# Substitutions in an antibody Fv designed against 8-oxo-dGTP diphosphatase

The target, 8-oxo-dGTP diphosphatase from an Oceanospirillaceae bacterium: MTNQRVEVVAAIVVDSEQRILMAQRADWQHQGGKWEFPGGKTEAHETHLQALARELQEEVDLCIDTQACELFQAVHHDYSDKHVSLYFYLVKQFSGVAKGLEGQPLEWVDAQTLSEMVIPEANRPIAEALLAAWPAHQITDQITD

The starting antibody Fv: VH: QVQLQESGPGLVKPSETLSLTCTVSGFSVKDYFNHWVRQAPGKGLEWLGVITGKGDTKYNTPFTSRLTISVDTSKNQFSLKLSSVTAADTAVYYCARQEGSTLDHWGQGTLVTVSS VL: EIVLTQSPDFQSVTPKEKVTITCRASQSVGRFLHWYQQKPDQSPKLLIKHAKTLESGIPSRFSGSGSGTDFTLTINSLEAEDAATYYCQQSFYFPWTFGQGTKLEIK

Co-folded model of the target and the binder:
Amino acid sequence: MTNQRVEVVAAIVVDSEQRILMAQRADWQHQGGKWEFPGGKTEAHETHLQALARELQEEVDLCIDTQACELFQAVHHDYSDKHVSLYFYLVKQFSGVAKGLEGQPLEWVDAQTLSEMVIPEANRPIAEALLAAWPAHQITDQITD
Amino acid sequence: QVQLQESGPGLVKPSETLSLTCTVSGFSVKDYFNHWVRQAPGKGLEWLGVITGKGDTKYNTPFTSRLTISVDTSKNQFSLKLSSVTAADTAVYYCARQEGSTLDHWGQGTLVTVSS
Amino acid sequence: EIVLTQSPDFQSVTPKEKVTITCRASQSVGRFLHWYQQKPDQSPKLLIKHAKTLESGIPSRFSGSGSGTDFTLTINSLEAEDAATYYCQQSFYFPWTFGQGTKLEIK
Repeated sequence: MTNQRVEVVAAIVVDSEQRILMAQRADWQHQGGKWEFPGGKTEAHETHLQALARELQEEVDLCIDTQACELFQAVHHDYSDKHVSLYFYLVKQFSGVAKGLEGQPLEWVDAQTLSEMVIPEANRPIAEALLAAWPAHQITDQITD
Repeated sequence: QVQLQESGPGLVKPSETLSLTCTVSGFSVKDYFNHWVRQAPGKGLEWLGVITGKGDTKYNTPFTSRLTISVDTSKNQFSLKLSSVTAADTAVYYCARQEGSTLDHWGQGTLVTVSS
Repeated sequence: EIVLTQSPDFQSVTPKEKVTITCRASQSVGRFLHWYQQKPDQSPKLLIKHAKTLESGIPSRFSGSGSGTDFTLTINSLEAEDAATYYCQQSFYFPWTFGQGTKLEIK
């Protein structure tokens, strides 16, 4: 496991009311009770979008349109024994009704609530970036679309 | 359909351990966070703690030294133990399920009296 | 710990009147403020979630408003069955906390 590259994908799932899906962590020793974006580590031979689709189906029972997903922001961390990269994707098109399949509570929140919500500190810059994109163009306002 | 039912002794002697079980039906205890809340006679509601389906817990600060919440997924139950009880622990004890950030279903409550 | 303070503690009301109950949080809880109804000798029942959303099966005479620190529960045209104690509860921070309750009685 020495000098291992770890890639994590996370979903910023946006509903028709411009709210973002958040999941409450269960592990109190590891950020328990804090709210996070659904996601997880990539597996061998997965693309980011394959991992994202798998994680959302496994964790929150959503089927996403991977062709409509867009990278929002990436965060990179270097540690003595590994390199960790987190890739946050906007998910604007999906089917299903979100449900925490691992028992985690879910909440749909607006940007102001997200800015005040108790989240892991590593996710604070993402929450701030999402708030800055509101309300001028909503968080999904990309010229290339 | 969704039901929670508290059970356990209604009378506990001072200094002993209060022990209650919540049996749930219409959902699996492993799929939700579940809570204990109590209400002293004539008083308001007091949150005691929460347990996840995997057994992780968070307790209200005054109870961290005396309270244990546990889960048994094979029996679809979760339980409460409160040690070293006094008359101040006399209350109706409720179990409740968390949906989103709310307690959407509650048990009927069980009165536990701490008395000699 | 977030303290929720309700007002009034008690109110005697006439059927068909409009009733307003307030809840003030010691710090912002966003919209993570919920209302429960507890009738005598019954368990609490979720009434309103996220400040203003009625739980399924709750009559439309109930409504909620507010965000941050100041919240209101309103009962338009009170019915006799609404005699109960009402609690606000925040779920923004652990430990979760309840207001002290507001008891409504029918005159």

Antibody residues carry H: for the heavy chain or L: for the light chain, and target residues have no prefix. Numbering runs sequentially along each chain. All structures and binding changes here come from a computational model, and none is measured.

The site combines loop residues (A26, W28, Q104, P105, M117, V118), strand residues (Q24, R25, W35, E107) and helical residues (T113, E116). At the start, H:F33 rests on Q104 and P105, while H:V50, H:K58 and L:F94 gather around W28. H:Q98 hydrogen-bonds to Q24, and H:S101 and L:H50 to E107. L:F32, L:F92 and L:Y93 cover a patch running from E107 to V118.

Each candidate is made from and compared with the best design so far, called the template.

## 1. H:T57S + L:F32R

As a result of H:T57S + L:F32R, predicted affinity is essentially neither gained nor lost. In CDR-L1, L:F32 lies against E107, V109, T113 and M117, and arginine trades this packing for a salt bridge to E107. L:H50 loses its hydrogen bond to E107, and L:F92 its packing against E116 and M117. H:57, in CDR-H2, only grazes W28 with either side chain. The salt bridge may offset the losses. The starting design remains the template.

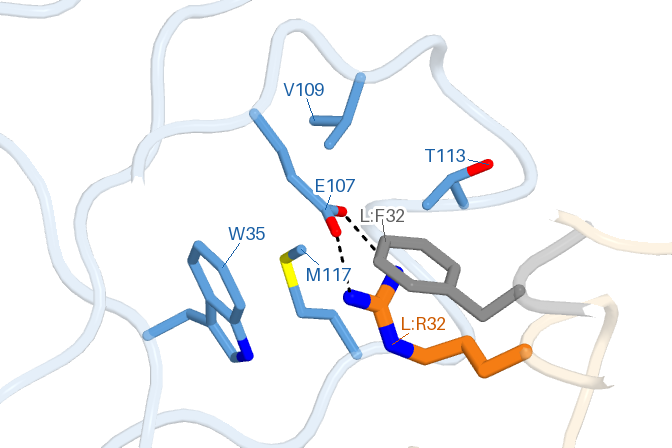
L:F32R beside E107, T113 and M117, with the old side chain gray, the new one orange and target residues blue. Dashes in these pictures mark polar contacts in a single prediction; the text follows the consensus of the predictions, so the two can differ.

## 2. L:F94S

For the L:F94S variant, predicted affinity declines sharply. L:F94, in CDR-L3, sits against W28, and with serine the model finds no reliable binding pose. A small hydroxyl side chain probably cannot replace the broad contact between aromatic rings. The template keeps L:F94.

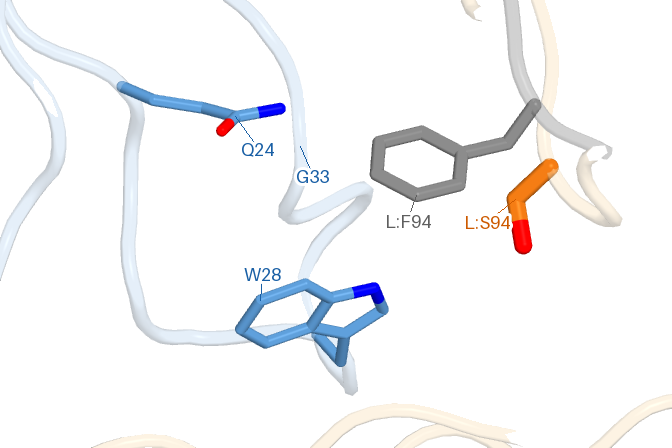
L:F94S with Q24, W28 and G33.

## 3. H:F33E

As far as predicted binding goes, H:F33E is strongly detrimental. The ring of H:F33, in CDR-H1, covers Q104 and P105, whereas the glutamate variant cannot be placed with confidence. Glutamate likely sacrifices nonpolar contact with the proline and brings a charge that is costly to bury. The template is unchanged.

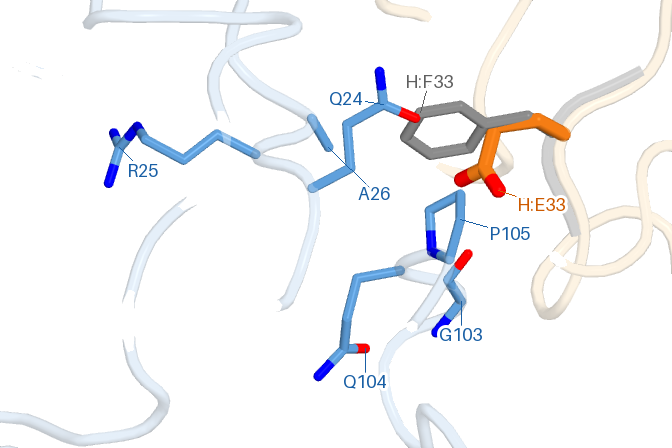
H:F33E laid onto the earlier design's pose, near Q24, Q104 and P105.

## 4. H:K58N

With H:K58N in place, the target is predicted to be engaged better than by the template. Both lysine and asparagine lean on W28 from CDR-H2, so the contacts do not explain the gain. A shorter, neutral side chain may be easier to settle beside the indole ring. This candidate becomes the template.

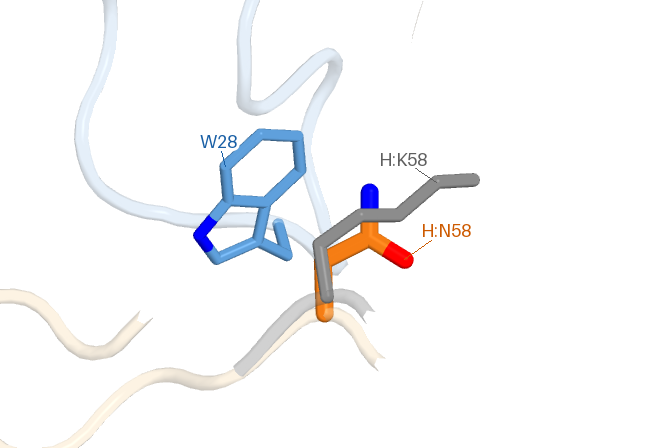
H:K58N beside W28.

## 5. H:T57M + H:N58Y

Carrying H:T57M + H:N58Y, the modelled complex appears less stable than the template. Tyrosine keeps the W28 contact and also reaches G32, while methionine, like threonine, only brushes W28. Elsewhere, L:R31 loses a hydrogen bond to T113. The added bulk in CDR-H2 may shift the fit, though neither substitution is tested alone. Both are dropped.

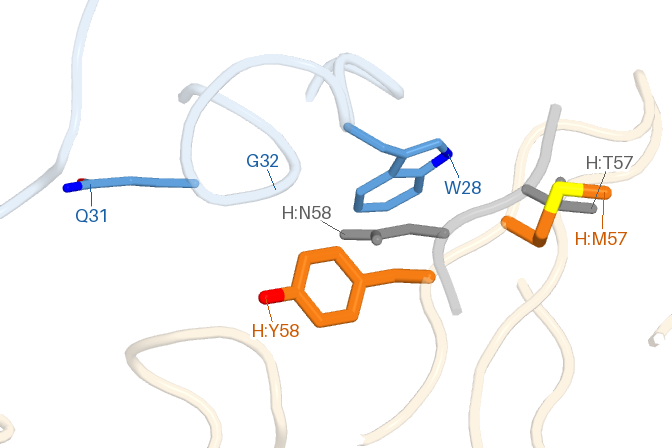
H:T57M + H:N58Y with W28, Q31 and G32.

## 6. H:F33M + H:S101M

The H:F33M + H:S101M substitutions greatly reduce predicted affinity. In the current template, H:F33 contacts Q24, A26 and P105, and H:S101, in CDR-H3, hydrogen-bonds to E107 through its backbone and side chain. The candidate has no dependable pose. Losing the ring, the hydroxyl or both could be responsible, and the template stands.

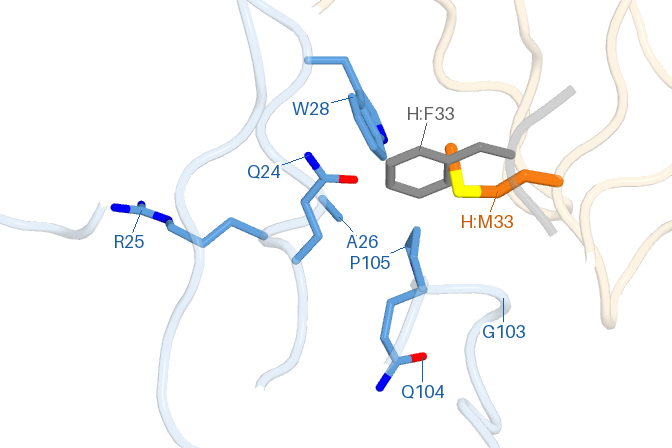
H:F33M near Q24, A26 and P105.

## 7. H:F33S

As a result of H:F33S, much predicted affinity is lost, and the candidate is set aside. The model cannot settle on a complex, probably because serine is too small to span Q24, A26 and P105 as phenylalanine does. Here, changing H:33 is enough to cause the loss even with H:S101 intact.

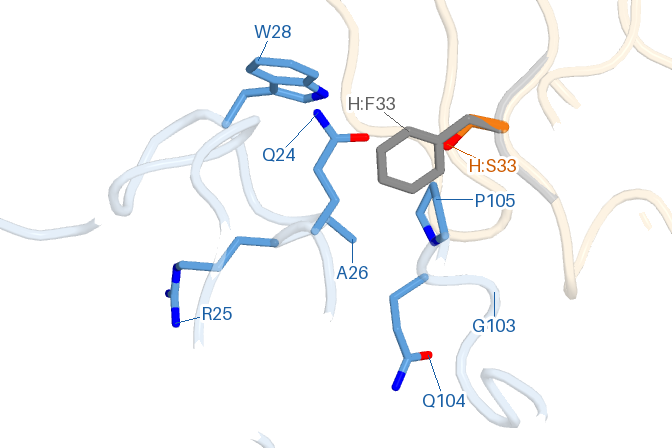
H:F33S laid onto the earlier design's pose, near Q24, A26 and P105.

## 8. H:D31G + L:R31Q

For the H:D31G + L:R31Q variant, predicted affinity improves. In CDR-H1, H:D31 skims K99, G100, L101 and G103, and glycine skims only G103. In CDR-L1, L:R31 has a salt bridge to D110 and a hydrogen bond to T113, which fade to light contacts with glutamine.

Elsewhere, H:D56 gains a hydrogen bond to the W28 backbone, L:S28 gains one to E116, and H:S101 closes against E107. Packing is lost between H:D56 and A26 and between L:F92 and V118. The benefit may come from this wider readjustment, but this candidate cannot divide the credit. Both substitutions enter the template.

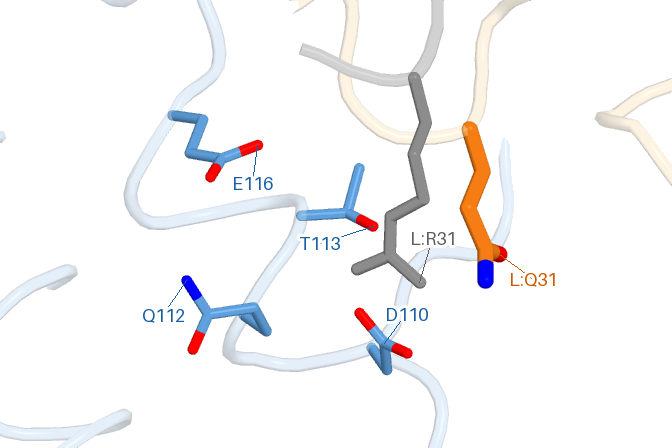
L:R31Q with D110, Q112, T113 and E116.

## 9. H:F33V + H:S101V

As far as computed binding goes, H:F33V + H:S101V is severely detrimental. H:F33 now touches W28 as well as Q24, A26 and P105, and H:S101 is bonded to E107. Valine has neither the reach of the ring nor the hydroxyl of serine, and either shortfall might explain why no credible pose emerges. The template is retained.

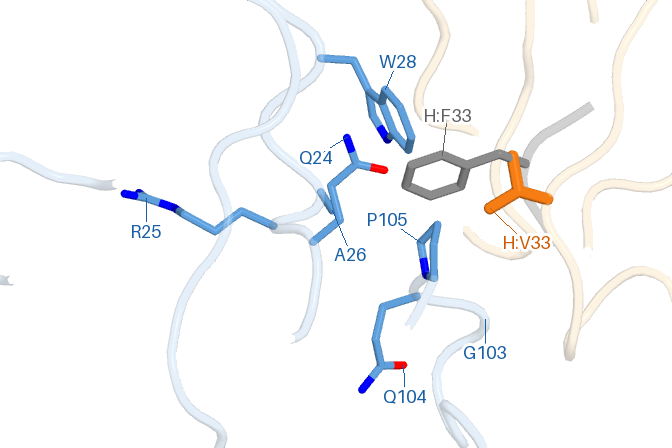
H:F33V near Q24, A26, W28 and P105.

## 10. H:G100L + L:F32M

With H:G100L + L:F32M in place, the target is predicted to be engaged far worse than by the template, and the pose is unresolved. H:G100, in CDR-H3, lightly touches P105, L106 and E107, where leucine may lack room. Methionine removes the ring that L:F32 sets against W35, E107, V109 and T113. The effects cannot be separated, and neither substitution is kept.

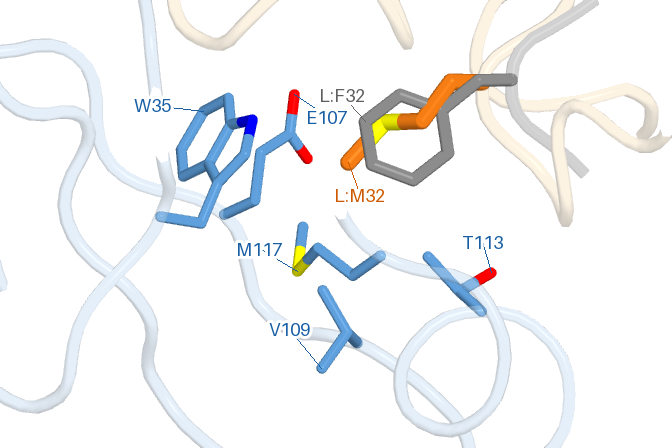
L:F32M with W35, E107, V109 and T113.

## 11. H:F33M + L:F32Y

Carrying H:F33M + L:F32Y, the modelled complex appears far less stable than the template and has no trustworthy arrangement. Methionine again takes the ring away from Q24, A26, W28 and P105, while tyrosine adds a hydroxyl to the ring facing W35 and E107. H:F33M is a plausible cause, but it is never tested alone, so tyrosine may contribute. The template stays.

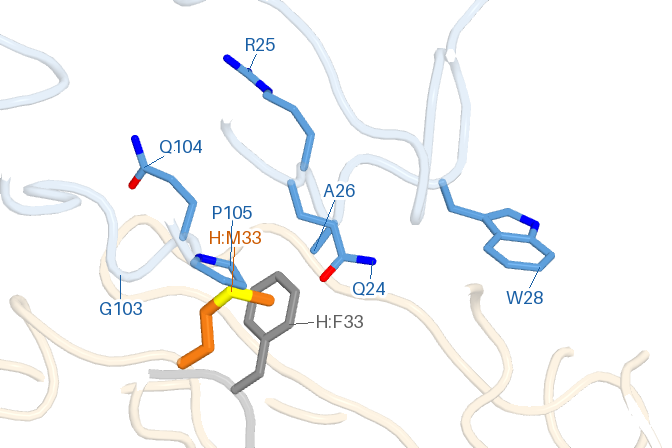
H:F33M with Q24, A26, W28 and P105.

## 12. H:F33H

The H:F33H substitution sharply reduces predicted affinity and is not kept. No convincing pose is found, although histidine preserves a flat aromatic ring. That ring is smaller and more polar than phenylalanine's, which suggests that the surface formed by Q24, A26, W28 and P105 needs size and hydrophobicity too.

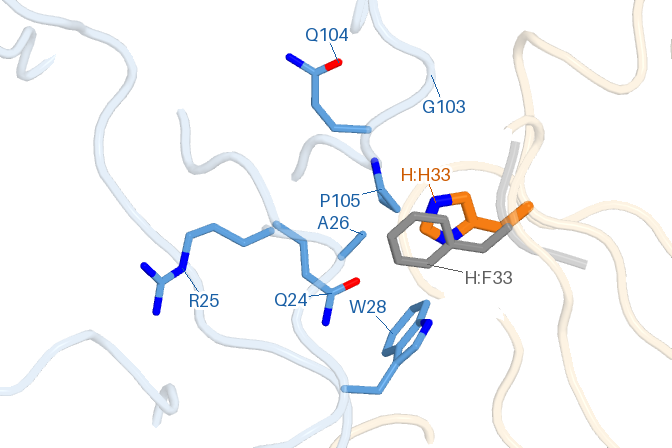
H:F33H beside Q24, A26, W28 and P105.

## 13. L:F32S

As a result of L:F32S, a great deal of predicted affinity is lost. Phenylalanine meets W35, E107, V109 and T113, but serine makes no lasting contact. L:Q31 picks up Q112, while the hydrogen bonds from H:D56 to W28 and L:S28 to E116 disappear, as does the packing of H:S101 against E107. Unlike arginine in candidate 1, serine seems to offer nothing in exchange for the ring. The template keeps L:F32.

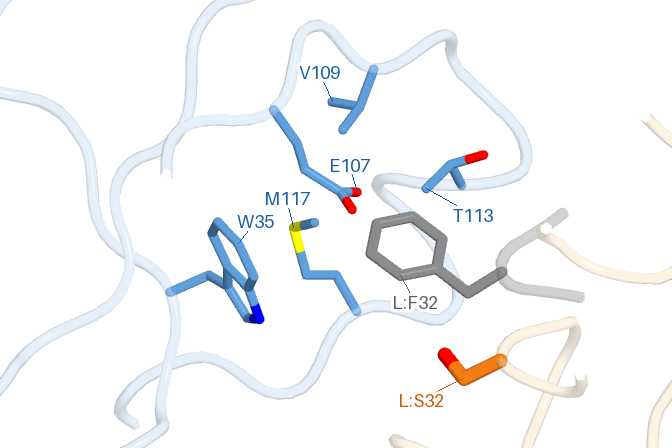
L:F32S near W35, E107, V109 and T113.

## 14. H:F33W

For the H:F33W variant, computed affinity improves. Tryptophan keeps the contacts with Q24, A26, W28 and P105 and extends to R25. H:T52 no longer packs against W28, and H:D56 loses both its hydrogen bond to the W28 backbone and an unfavorable approach to the like-charged D27.

The larger ring probably covers this surface more fully, consistent with the losses for glutamate, serine and histidine. Reduced charge repulsion may also help. This candidate becomes the template.

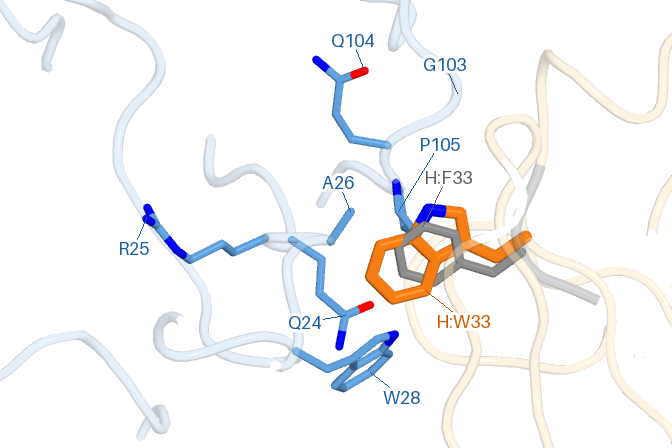
H:F33W with Q24, R25, A26, W28 and P105.

## 15. L:Q31R

As far as predicted binding goes, L:Q31R is detrimental. Glutamine only grazes T113, whereas arginine restores the salt bridge to D110, so the contacts alone do not explain the loss. The bridge may not repay the cost of desolvating and ordering a long charged side chain. This reversal isolates part of candidate 8 and favors glutamine in the current template, which keeps it.

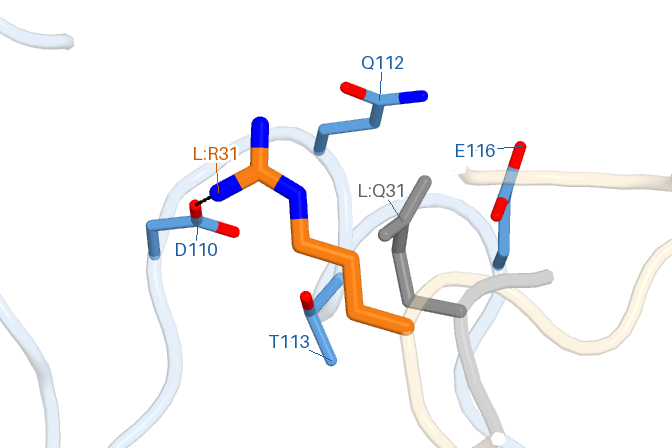
L:Q31R beside D110 and T113.

## 16. L:F32V + L:F92Y

With L:F32V + L:F92Y in place, the target is expected to be engaged worse than by the template. L:F32 now rests on T113 and M117, and valine holds no steady contact. In CDR-L3, L:F92 lies along E116, M117 and V118. Tyrosine keeps only the V118 packing but adds a hydrogen bond to the E116 backbone. Lost packing around M117 may outweigh that bond, though each substitution's share is unknown. Neither is carried forward.

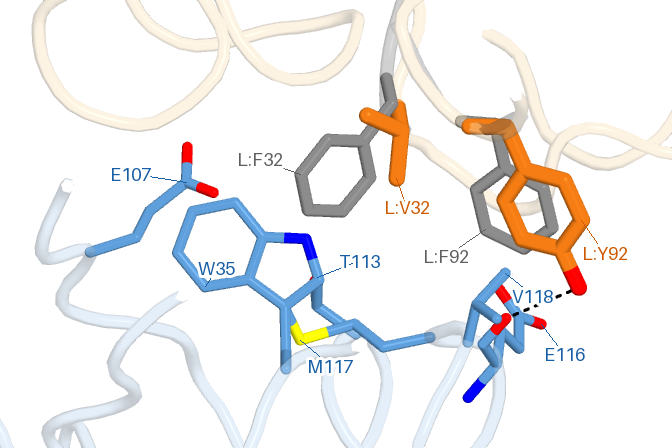
L:F32V + L:F92Y with T113, E116, M117 and V118.

## 17. H:T52I

Carrying H:T52I, the modelled complex appears less stable than the template. This CDR-H2 position makes only glancing contact with A26 before and after, so the contacts leave the decline unexplained. The template keeps threonine.

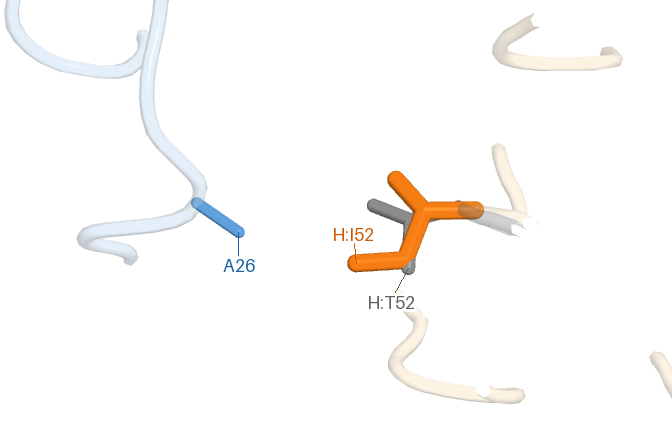
H:T52I beside A26.

## The final design

The best design is candidate 14, which carries H:D31G + H:F33W + H:K58N + L:R31Q. It is predicted to bind far better than the start, with a confidently modelled interface.

Its sequence: VH: QVQLQESGPGLVKPSETLSLTCTVSGFSVKGYWNHWVRQAPGKGLEWLGVITGKGDTNYNTPFTSRLTISVDTSKNQFSLKLSSVTAADTAVYYCARQEGSTLDHWGQGTLVTVSS VL: EIVLTQSPDFQSVTPKEKVTITCRASQSVGQFLHWYQQKPDQSPKLLIKHAKTLESGIPSRFSGSGSGTDFTLTINSLEAEDAATYYCQQSFYFPWTFGQGTKLEIK

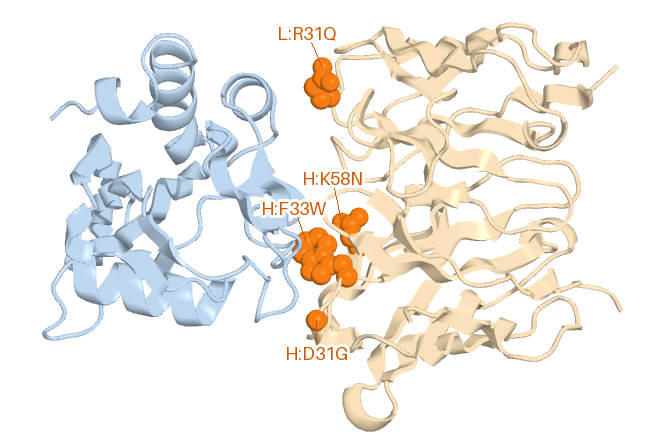
The whole final complex, with the target pale blue, the binder pale orange and the side chains that differ from the start as orange spheres.

## What this target wants from a binder

The predictions favor broad aromatic contacts. H:33 needs a large, mostly nonpolar ring against Q24, A26, W28 and P105, with tryptophan ahead of phenylalanine. Phenylalanine is favored at L:94 against W28 and at L:32 against T113 and M117, although a candidate with L:R32 bridging to E107 roughly breaks even.

Around these rings, the best model keeps hydrogen bonds from H:Q98 to Q24 and from H:S101 and L:H50 to E107, with L:F92 and L:Y93 against V118. None of these residues is varied alone, so their individual importance is uncertain. Neutral amides are preferred to the starting positive charges at H:58 (asparagine) and L:31 (glutamine). Glycine at H:31 accompanies a gain without separate evidence of its own.

The predictions argue against small, polar or charged residues at H:33, serine at L:32 or L:94, and isoleucine at H:52. Less certainly, because the evidence comes from paired substitutions, they also disfavor added bulk at H:57, H:58, H:100 and H:101. A new salt bridge or hydrogen bond does not by itself ensure better predicted binding, particularly when aromatic packing is given up for it.